Engineer: The target is a DUF5071 domain-containing protein from Pseudoalteromonas.

Target sequence: MNSNIVPQNKHDLDACINLQAIPNSELPLYFEQLLPWLQDINWPVALPVAEKLSQANDDLVPFINEILLGNDDIWKCNAIEYLIMKLKPQVMESALVEVVKIINSPTQSEIDEGVNLIAREAVFYYSHCV

Starting antibody Fv, numbered sequentially along each chain: VH: QVQLVQSGAEVKKPGSSVKVSCKVSGGSLKFYAVNWVRQAPGQGLEWMGRIIFFVGLPNYAQKFQGRVTITADESTSTAYMELSSLRSEDTAVYYCARLANPDTDDIWGQGTMVTVSS VL: DIQMTQSPSSLSASVGDRVTITCQASQDDSYWSNWYQHKPGKAPNLLISDTSTHLTGVPSRFSGSGSGTHFTFTISSLQPEDIATYYCQHVDRDFEYTFGQGTKLEIK

Predicted starting complex, target first:
Amino acid sequence: MNSNIVPQNKHDLDACINLQAIPNSELPLYFEQLLPWLQDINWPVALPVAEKLSQANDDLVPFINEILLGNDDIWKCNAIEYLIMKLKPQVMESALVEVVKIINSPTQSEIDEGVNLIAREAVFYYSHCV
Amino acid sequence: QVQLVQSGAEVKKPGSSVKVSCKVSGGSLKFYAVNWVRQAPGQGLEWMGRIIFFVGLPNYAQKFQGRVTITADESTSTAYMELSSLRSEDTAVYYCARLANPDTDDIWGQGTMVTVSS
Amino acid sequence: DIQMTQSPSSLSASVGDRVTITCQASQDDSYWSNWYQHKPGKAPNLLISDTSTHLTGVPSRFSGSGSGTHFTFTISSLQPEDIATYYCQHVDRDFEYTFGQGTKLEIK
Repeated sequence: MNSNIVPQNKHDLDACINLQAIPNSELPLYFEQLLPWLQDINWPVALPVAEKLSQANDDLVPFINEILLGNDDIWKCNAIEYLIMKLKPQVMESALVEVVKIINSPTQSEIDEGVNLIAREAVFYYSHCV
Repeated sequence: QVQLVQSGAEVKKPGSSVKVSCKVSGGSLKFYAVNWVRQAPGQGLEWMGRIIFFVGLPNYAQKFQGRVTITADESTSTAYMELSSLRSEDTAVYYCARLANPDTDDIWGQGTMVTVSS
Repeated sequence: DIQMTQSPSSLSASVGDRVTITCQASQDDSYWSNWYQHKPGKAPNLLISDTSTHLTGVPSRFSGSGSGTHFTFTISSLQPEDIATYYCQHVDRDFEYTFGQGTKLEIK
């Protein structure tokens, strides 16, 4: 019944149903395979995947950091807005450490894509609302 | 419980600068926001700016842009507000504060009187 | 920056009177609006948050209401200890703050 947990394509909503049923203790097995589905937020599977990942503990943070240190600035924007800002407070605080580095020392591509602006919004939200 | 404790009163000459400190105690500082608000005698409250610990990029009210510098020293848990090119109109009580979101209450420092006179 | 225009600038009333103070925002983009009481020699005291939320420990005679750009603050039965200056405050989506000019309240 739950043989397909990771979406096989951008329309694989059946996998998203199975993913929602996974206990959080098993979720780390899938982090690396799930996070790429946030690369385009318009994919039907993107938001369901982000919602489940938002329930994760601190062990997600190193995988988020690989995105933030990488070269796909759209993926960074989506990770910040749709995943980091929805994490549990203590997990969000840990994830924001690398986000602040983008605020303080953005690359030119991050400026052009607005990653630094979304990063500021996430930090301001945490510091005033969380 | 968090407390904000400010440096003592200062008397300054026109054209000089003043630097007021605000020590945060009793809580976590990571991403803690400290705001600066002043009130001149007989005048209303004015928000001057804010810094968030560990961010390094403060925001300033447009009126004070170019004259105010707000910094934070995480190692001493202290925020600073420096106002340059002082004028007599800058005579005021200066407060640091954690200003509330809709679900929380404010925390204010005790205030620092700065008097600018010849 | 949003401007908050507060009215009246000062007012005198008798104990037991109903007092109303108004505040108008220059734009309808409030994240939220607050009301403060400020007495000489003390830090400002938040009474009403998010237009109408009454904070714990604040006397029930204080209330707020409003929508859009128009907000009101009411003291239903003025007491001697209510002598203060009252401020509206706007908080925008970037967490920048603007205070109204204040209303100085005195008792006849």

Analyst: All structures and outcomes here are model predictions, untested by experiment.

Engineer: In the first trial, do VH F31I and F54I weaken or strengthen the binder's predicted grip?

Analyst: They weaken it greatly in the model. In the template, our best design so far, VH Phe31 in CDR-H1 lies against the target's Glu93, Leu96, Val100 and Tyr126, while VH Phe54 in CDR-H2 only grazes Val100. The variant cannot be placed reliably. Isoleucine may be too small to cover that largely hydrophobic patch, though the two mutations cannot be judged separately.

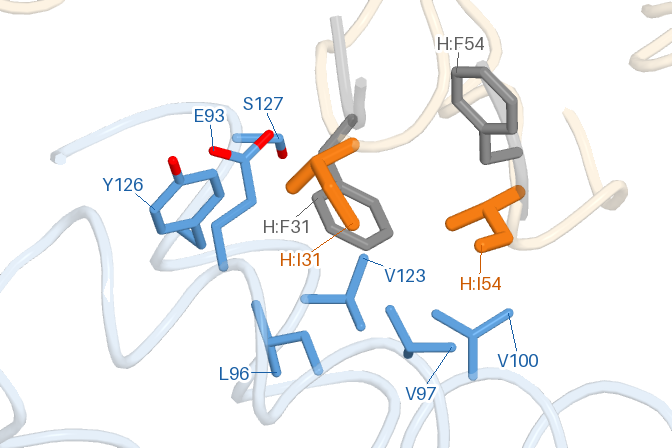
VH F31I and F54I near target Glu93, Leu96, Val100 and Tyr126, with old side chains gray, new ones orange and target residues blue. Throughout, dashed lines are the polar contacts of just the one model drawn; the text follows the consensus of the predictions, so the two can differ.

Engineer: Which way does predicted affinity move with VH F31T and VL Y97W?

Analyst: Sharply downward, and the binding position is again uncertain. Threonine is small and polar where VH Phe31 offers a broad ring, and tryptophan enlarges a CDR-L3 residue that just brushes the target's His128. Both trials replace Phe31, which suggests that its ring matters.

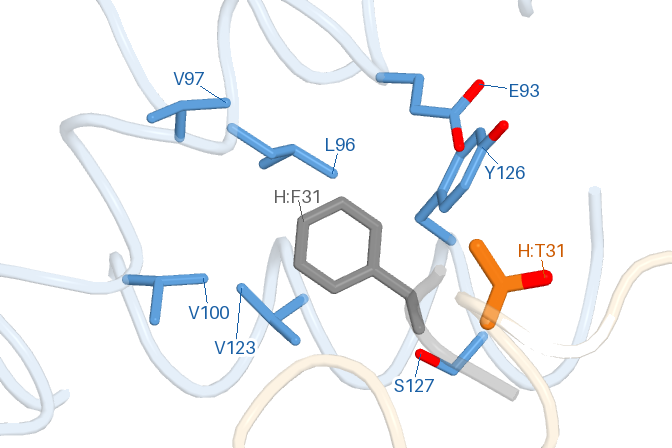
VH F31T with target Glu93, Leu96, Val100 and Tyr126.

Engineer: Does the variant with VH L57F and VL F95P retain less affinity than the template?

Analyst: Yes, far less is predicted, and no dependable complex emerges. In the template, VL Phe95 in CDR-L3 rests on the target's Phe124, His128 and Cys129, while VH Leu57 in CDR-H2 skims Asn104 and Arg120. Proline removes the aromatic surface and constrains the backbone, and the larger VH residue may also fit poorly.

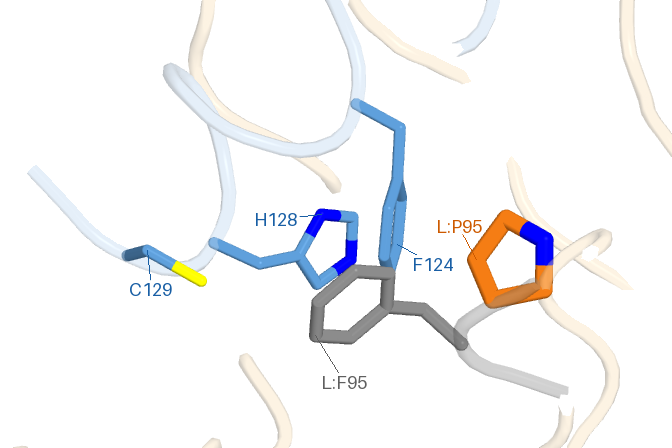
VL F95P with target Phe124, His128 and Cys129.

Engineer: Do VH L57W and VL F95V loosen or tighten the grip?

Analyst: They loosen it, according to the model. Valine probably cannot span the target surface that VL Phe95 covers, and tryptophan adds considerable bulk at VH 57. With no trustworthy placement, the new contacts cannot tell us which matters more.

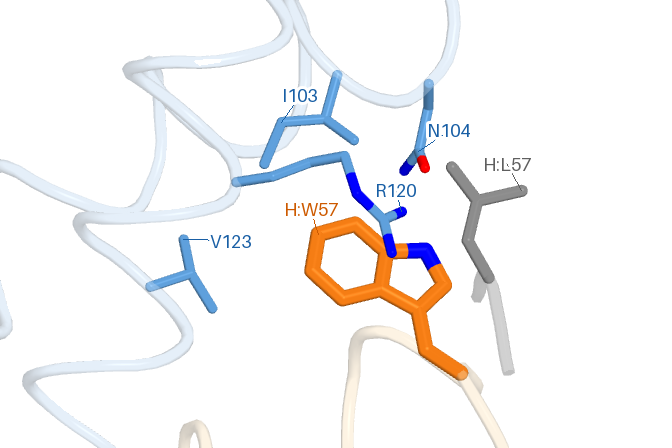
VH L57W with target Ile103, Asn104, Arg120 and Val123.

Engineer: Where does affinity go with VH R50G and VL F95L?

Analyst: Predicted affinity goes down. VH Arg50 in CDR-H2 leans on the target's His128, and glycine gives up that contact. VL Leu95 keeps the target's Phe124 and His128 but misses Cys129. Elsewhere, VH Ala33 loses His128 and VH Ile52 loses Phe124. The new contacts, including a salt bridge from VL Arg93 to the target's Glu121, apparently do not compensate.

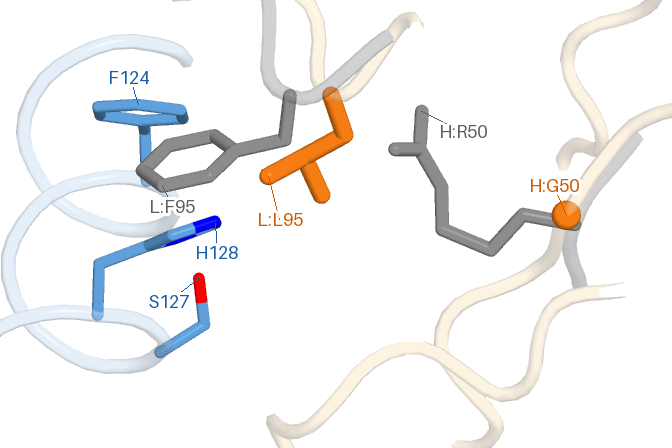
VL F95L and VH R50G with target Phe124, Ser127 and His128, the old binder overlaid on the new pose.

Engineer: Does the VH L57M, VL F95S variant retain less affinity?

Analyst: Yes, it is expected to retain less. VH Met57 makes fuller contact with the target's Asn104, but the small VL Ser95 reaches only Phe124. VL Trp32 picks up the target's His128, while VH Ala33 loses it and VH Ile52 loses Phe124. Thinner coverage of these two target rings is a plausible cause.

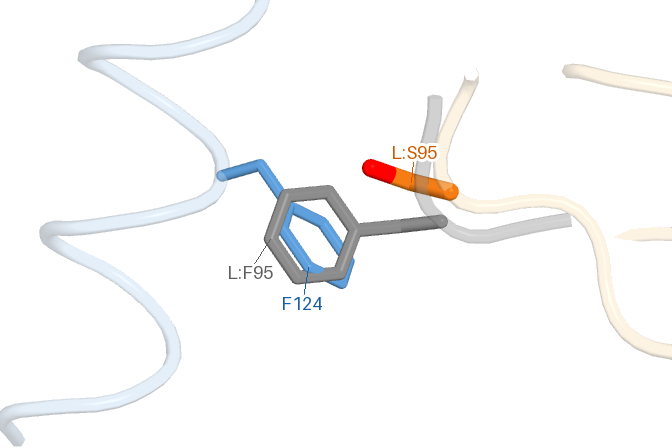
VL F95S with target Phe124, the old binder overlaid on the new pose.

Engineer: Do VH A33L and VL F95L weaken or strengthen the grip?

Analyst: Neither, the modelled grip is essentially unchanged. VH 33 in CDR-H1 trades the target's His128 for Ser127, and VL Leu95 again holds Phe124 and His128 without Cys129. VH Phe31 gains a backbone hydrogen bond to the target's Ser127, and VL Trp32 meets His128. Leucine can therefore be tolerated at VL 95, which casts suspicion on R50G in the earlier pairing.

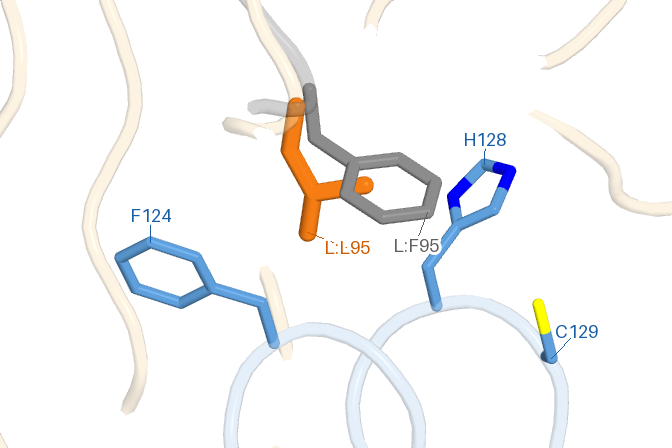
VL F95L with target Phe124, His128 and Cys129.

Engineer: Which direction does affinity take with VH K30H and R50S?

Analyst: Steeply downward in the prediction, with no reliable placement. In the template, VH Lys30 in CDR-H1 lies along the target's Glu93, and VH Arg50 against His128. Both replacements are shorter and largely or wholly uncharged. This is another decline involving Arg50, so its long side chain may help enclose the histidine.

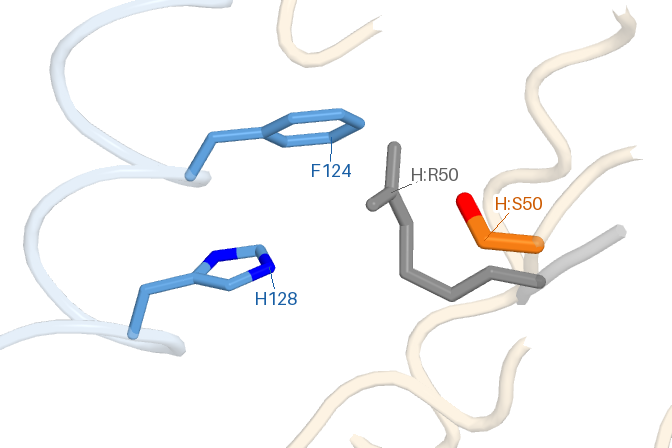
VH R50S with target Phe124 and His128.

Engineer: Is less affinity retained with VH I52Q and VL F95S?

Analyst: Yes, much less is predicted, and the model cannot settle on a complex. VH Ile52 in CDR-H2 touches the target's Phe124, Ser127 and His128, sharing both rings with VL Phe95. Making these two binder residues polar probably strips hydrophobic cover from the same spot.

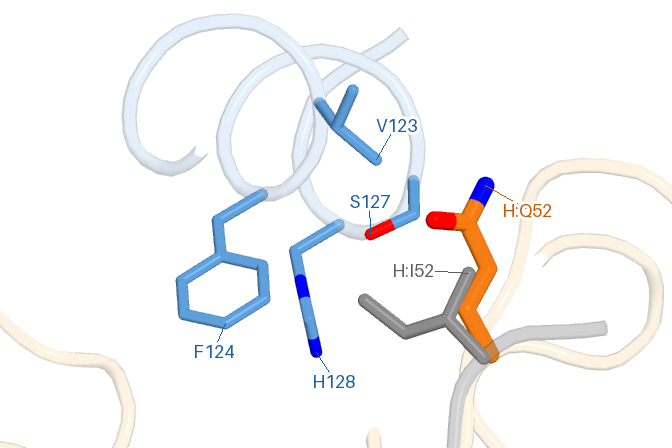
VH I52Q with target Val123, Phe124, Ser127 and His128, the variant overlaid on the earlier design's pose.

Engineer: Do VH K30L and VL F95Y loosen or tighten the grip?

Analyst: Neither, the computed grip is about the same. VH Leu30 still contacts the target's Glu93, so a positive charge seems unnecessary there. VL Tyr95 preserves the ring and its contacts with the target's Phe124, His128 and Cys129. VH Phe31 also reaches the target's Val97, but the template remains the starting design.

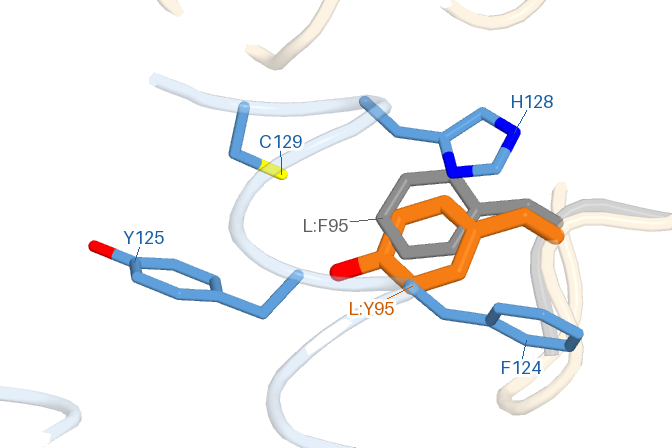
VL F95Y with target Phe124, Tyr125, His128 and Cys129.

Engineer: Which way does affinity move with VH S28T and L29R?

Analyst: Upward, in the model. Neither CDR-H1 position engages the target consistently beforehand, and VH Thr28 still does not. VH Arg29, however, lies against the target's Tyr126 and hydrogen-bonds to the backbone of Tyr126 and Val130. Arginine is long and rich in donors, which suits the exposed carbonyls typical of a helix end. VH Lys30 adds a backbone hydrogen bond to the target's Glu93, VH Phe31 gains Val97, and VH Ile52 gains Val123. Arg29 is the likelier contributor, though it is not tried alone. Both mutations enter the template.

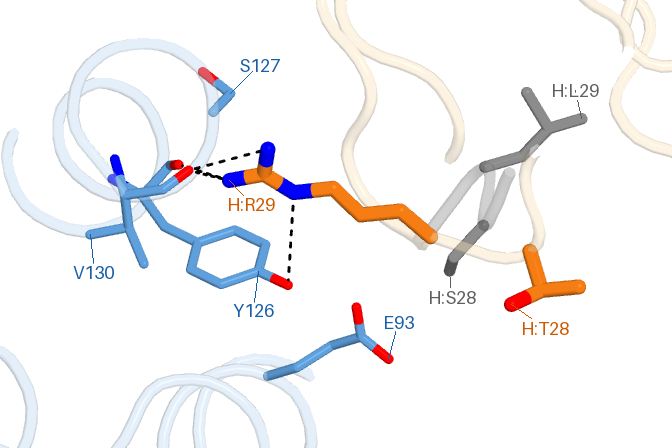
VH L29R and S28T with target Glu93, Tyr126, Ser127 and Val130, the old binder overlaid on the new pose.

Engineer: With VH K30L and VL F95Y on this template, is less affinity retained?

Analyst: No, it is predicted to hold more. In this template, VL Phe95 touches only the target's Phe124, whereas tyrosine reaches His128 and Cys129 too. VH Leu30 keeps both the contact and the backbone hydrogen bond with the target's Glu93. VH Phe31 gains a backbone hydrogen bond to the target's Ser127, while VH Arg98 loses its bond there. VH Ile52 trades the target's Val123 for His128, and VH Leu57 gains Ile103. The same pair is neutral on the starting design, perhaps because phenylalanine already makes those contacts there. Both mutations join the template.

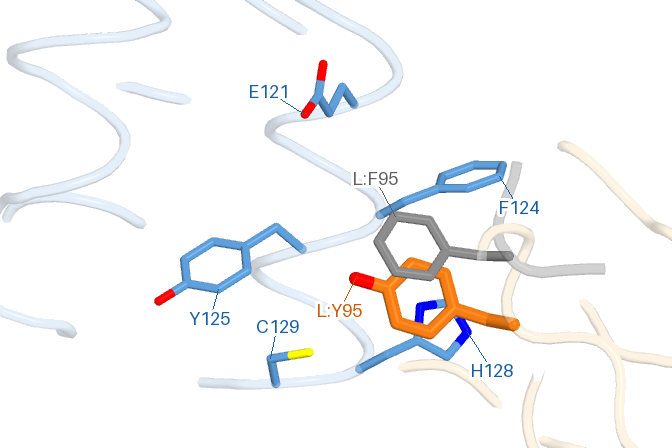
VL F95Y with target Glu121, Phe124, Tyr125, His128 and Cys129.

Engineer: Do VH I52V and T104D weaken or strengthen the grip?

Analyst: They weaken the predicted grip. One carbon shorter, VH Val52 keeps the target's Phe124 and Ser127 but loses His128. VH Phe31 gains the target's Val123, but VH Val55 loses Val100, and VH Leu57 loses Ile103 and Phe124. VH 104 in CDR-H3 makes no lasting contact either way, so looser CDR-H2 packing seems the likelier explanation.

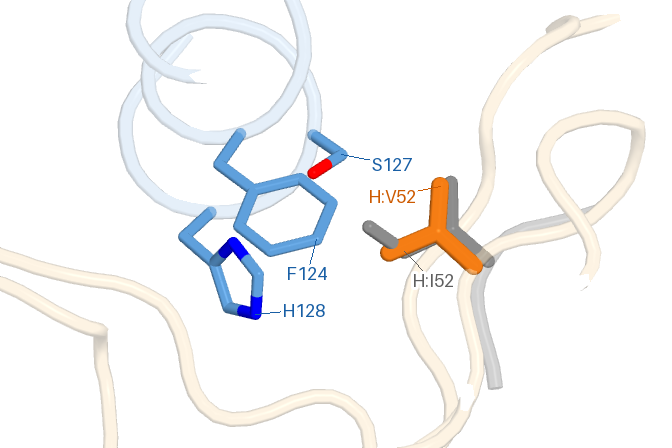
VH I52V with target Phe124, Ser127 and His128.

Engineer: Where does affinity go with VH L99K and VL D92S?

Analyst: Downward, the model says. VH 99 in CDR-H3 goes from no regular contact to touching the target's His128, while VL 92 in CDR-L3 stays unengaged. Other contacts appear, including VH Pro102 with the target's Cys129. However, VH Arg29 loses its contact and hydrogen bond with the target's Tyr126, and VH Phe31 loses its bond to Ser127. Those CDR-H1 losses may outweigh the gains.

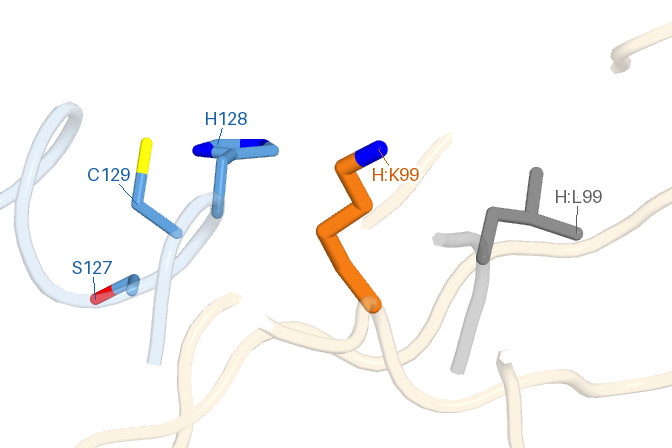
VH L99K with target Ser127, His128 and Cys129.

Engineer: Does the VH F54W, V55M variant retain less affinity?

Analyst: Yes, far less is expected. VH Met55 extends from the target's Val100 to Val123 and Phe124, but VH Trp54 loses the light touch of Phe54 on Val100. VH Leu57 loses the target's Ile103 and Phe124, and VH Phe31 loses Glu93, while VH Ala33 and Arg98 gain hydrogen bonds to Ser127. Added bulk may displace CDR-H2, but the contacts hardly explain so large a drop.

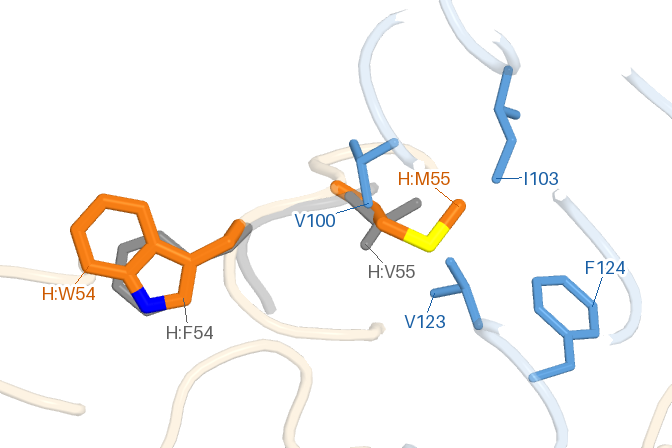
VH V55M and F54W with target Val100, Ile103, Val123 and Phe124.

Engineer: Do VH F53M and P102D loosen or tighten the grip?

Analyst: Neither, the predicted grip is essentially unchanged. VH 53 in CDR-H2 and VH 102 in CDR-H3 have no persistent target contact before or after, which probably explains the tolerance. The template stays as it is.

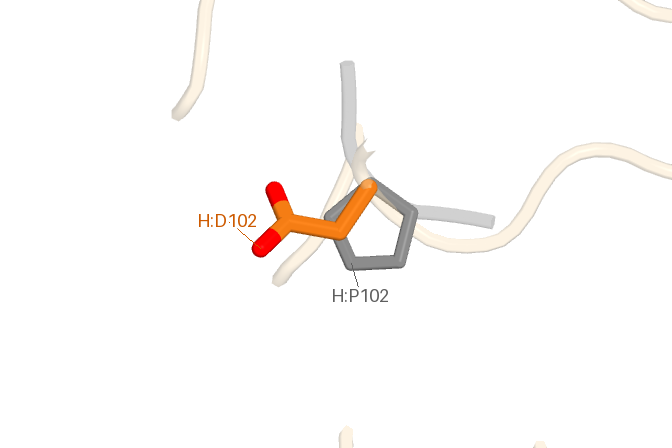
VH P102D, with no target residue near enough to be drawn.

Engineer: Which design is best overall?

Analyst: The one carrying VH S28T, L29R and K30L with VL F95Y. It is predicted to bind far better than the starting design, with moderate confidence in the modelled interface.

Final sequence: VH: QVQLVQSGAEVKKPGSSVKVSCKVSGGTRLFYAVNWVRQAPGQGLEWMGRIIFFVGLPNYAQKFQGRVTITADESTSTAYMELSSLRSEDTAVYYCARLANPDTDDIWGQGTMVTVSS VL: DIQMTQSPSSLSASVGDRVTITCQASQDDSYWSNWYQHKPGKAPNLLISDTSTHLTGVPSRFSGSGSGTHFTFTISSLQPEDIATYYCQHVDRDYEYTFGQGTKLEIK

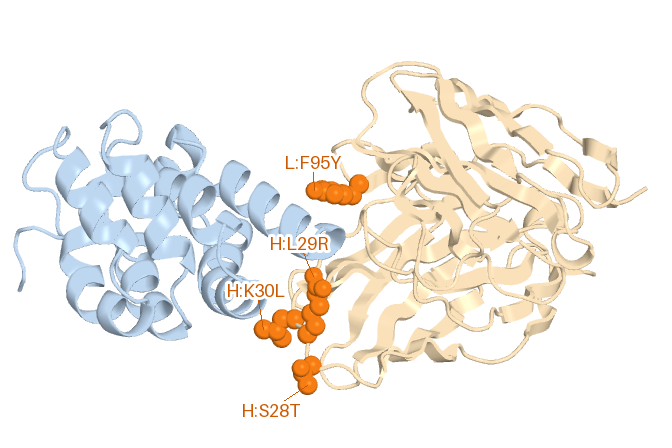
The whole final complex, with the target pale blue, the binder pale orange and side chains that differ from the start as orange spheres.

Engineer: What does this target want from a binder?

Analyst: The predictions favor covering two neighboring helical surfaces. One takes an aromatic ring at VH 31, across the target's Glu93, Leu96, Val97, Val100 and Tyr126. Beside it, leucine suits VH 30, and arginine at VH 29 donates hydrogen bonds to the target's C-terminal backbone.

The other centers on the target's Phe124 and His128. There the predictions favor isoleucine at VH 52, arginine at VH 50 and a large side chain at VL 95, with tyrosine in the best design. VH Ala33 also touches His128, while the aliphatic VH Val55 and Leu57 cover the target's Val100, Ile103 and Phe124.

Every trial changes two residues, so these preferences are inferences. The predictions argue against shrinking VH 31, 50 or 52, putting serine, valine or proline at VL 95, or enlarging VH 54, 55 or 57. They also disfavor new contacts that come at the expense of the CDR-H1 hydrogen bonds or the packing around the target's Phe124 and His128.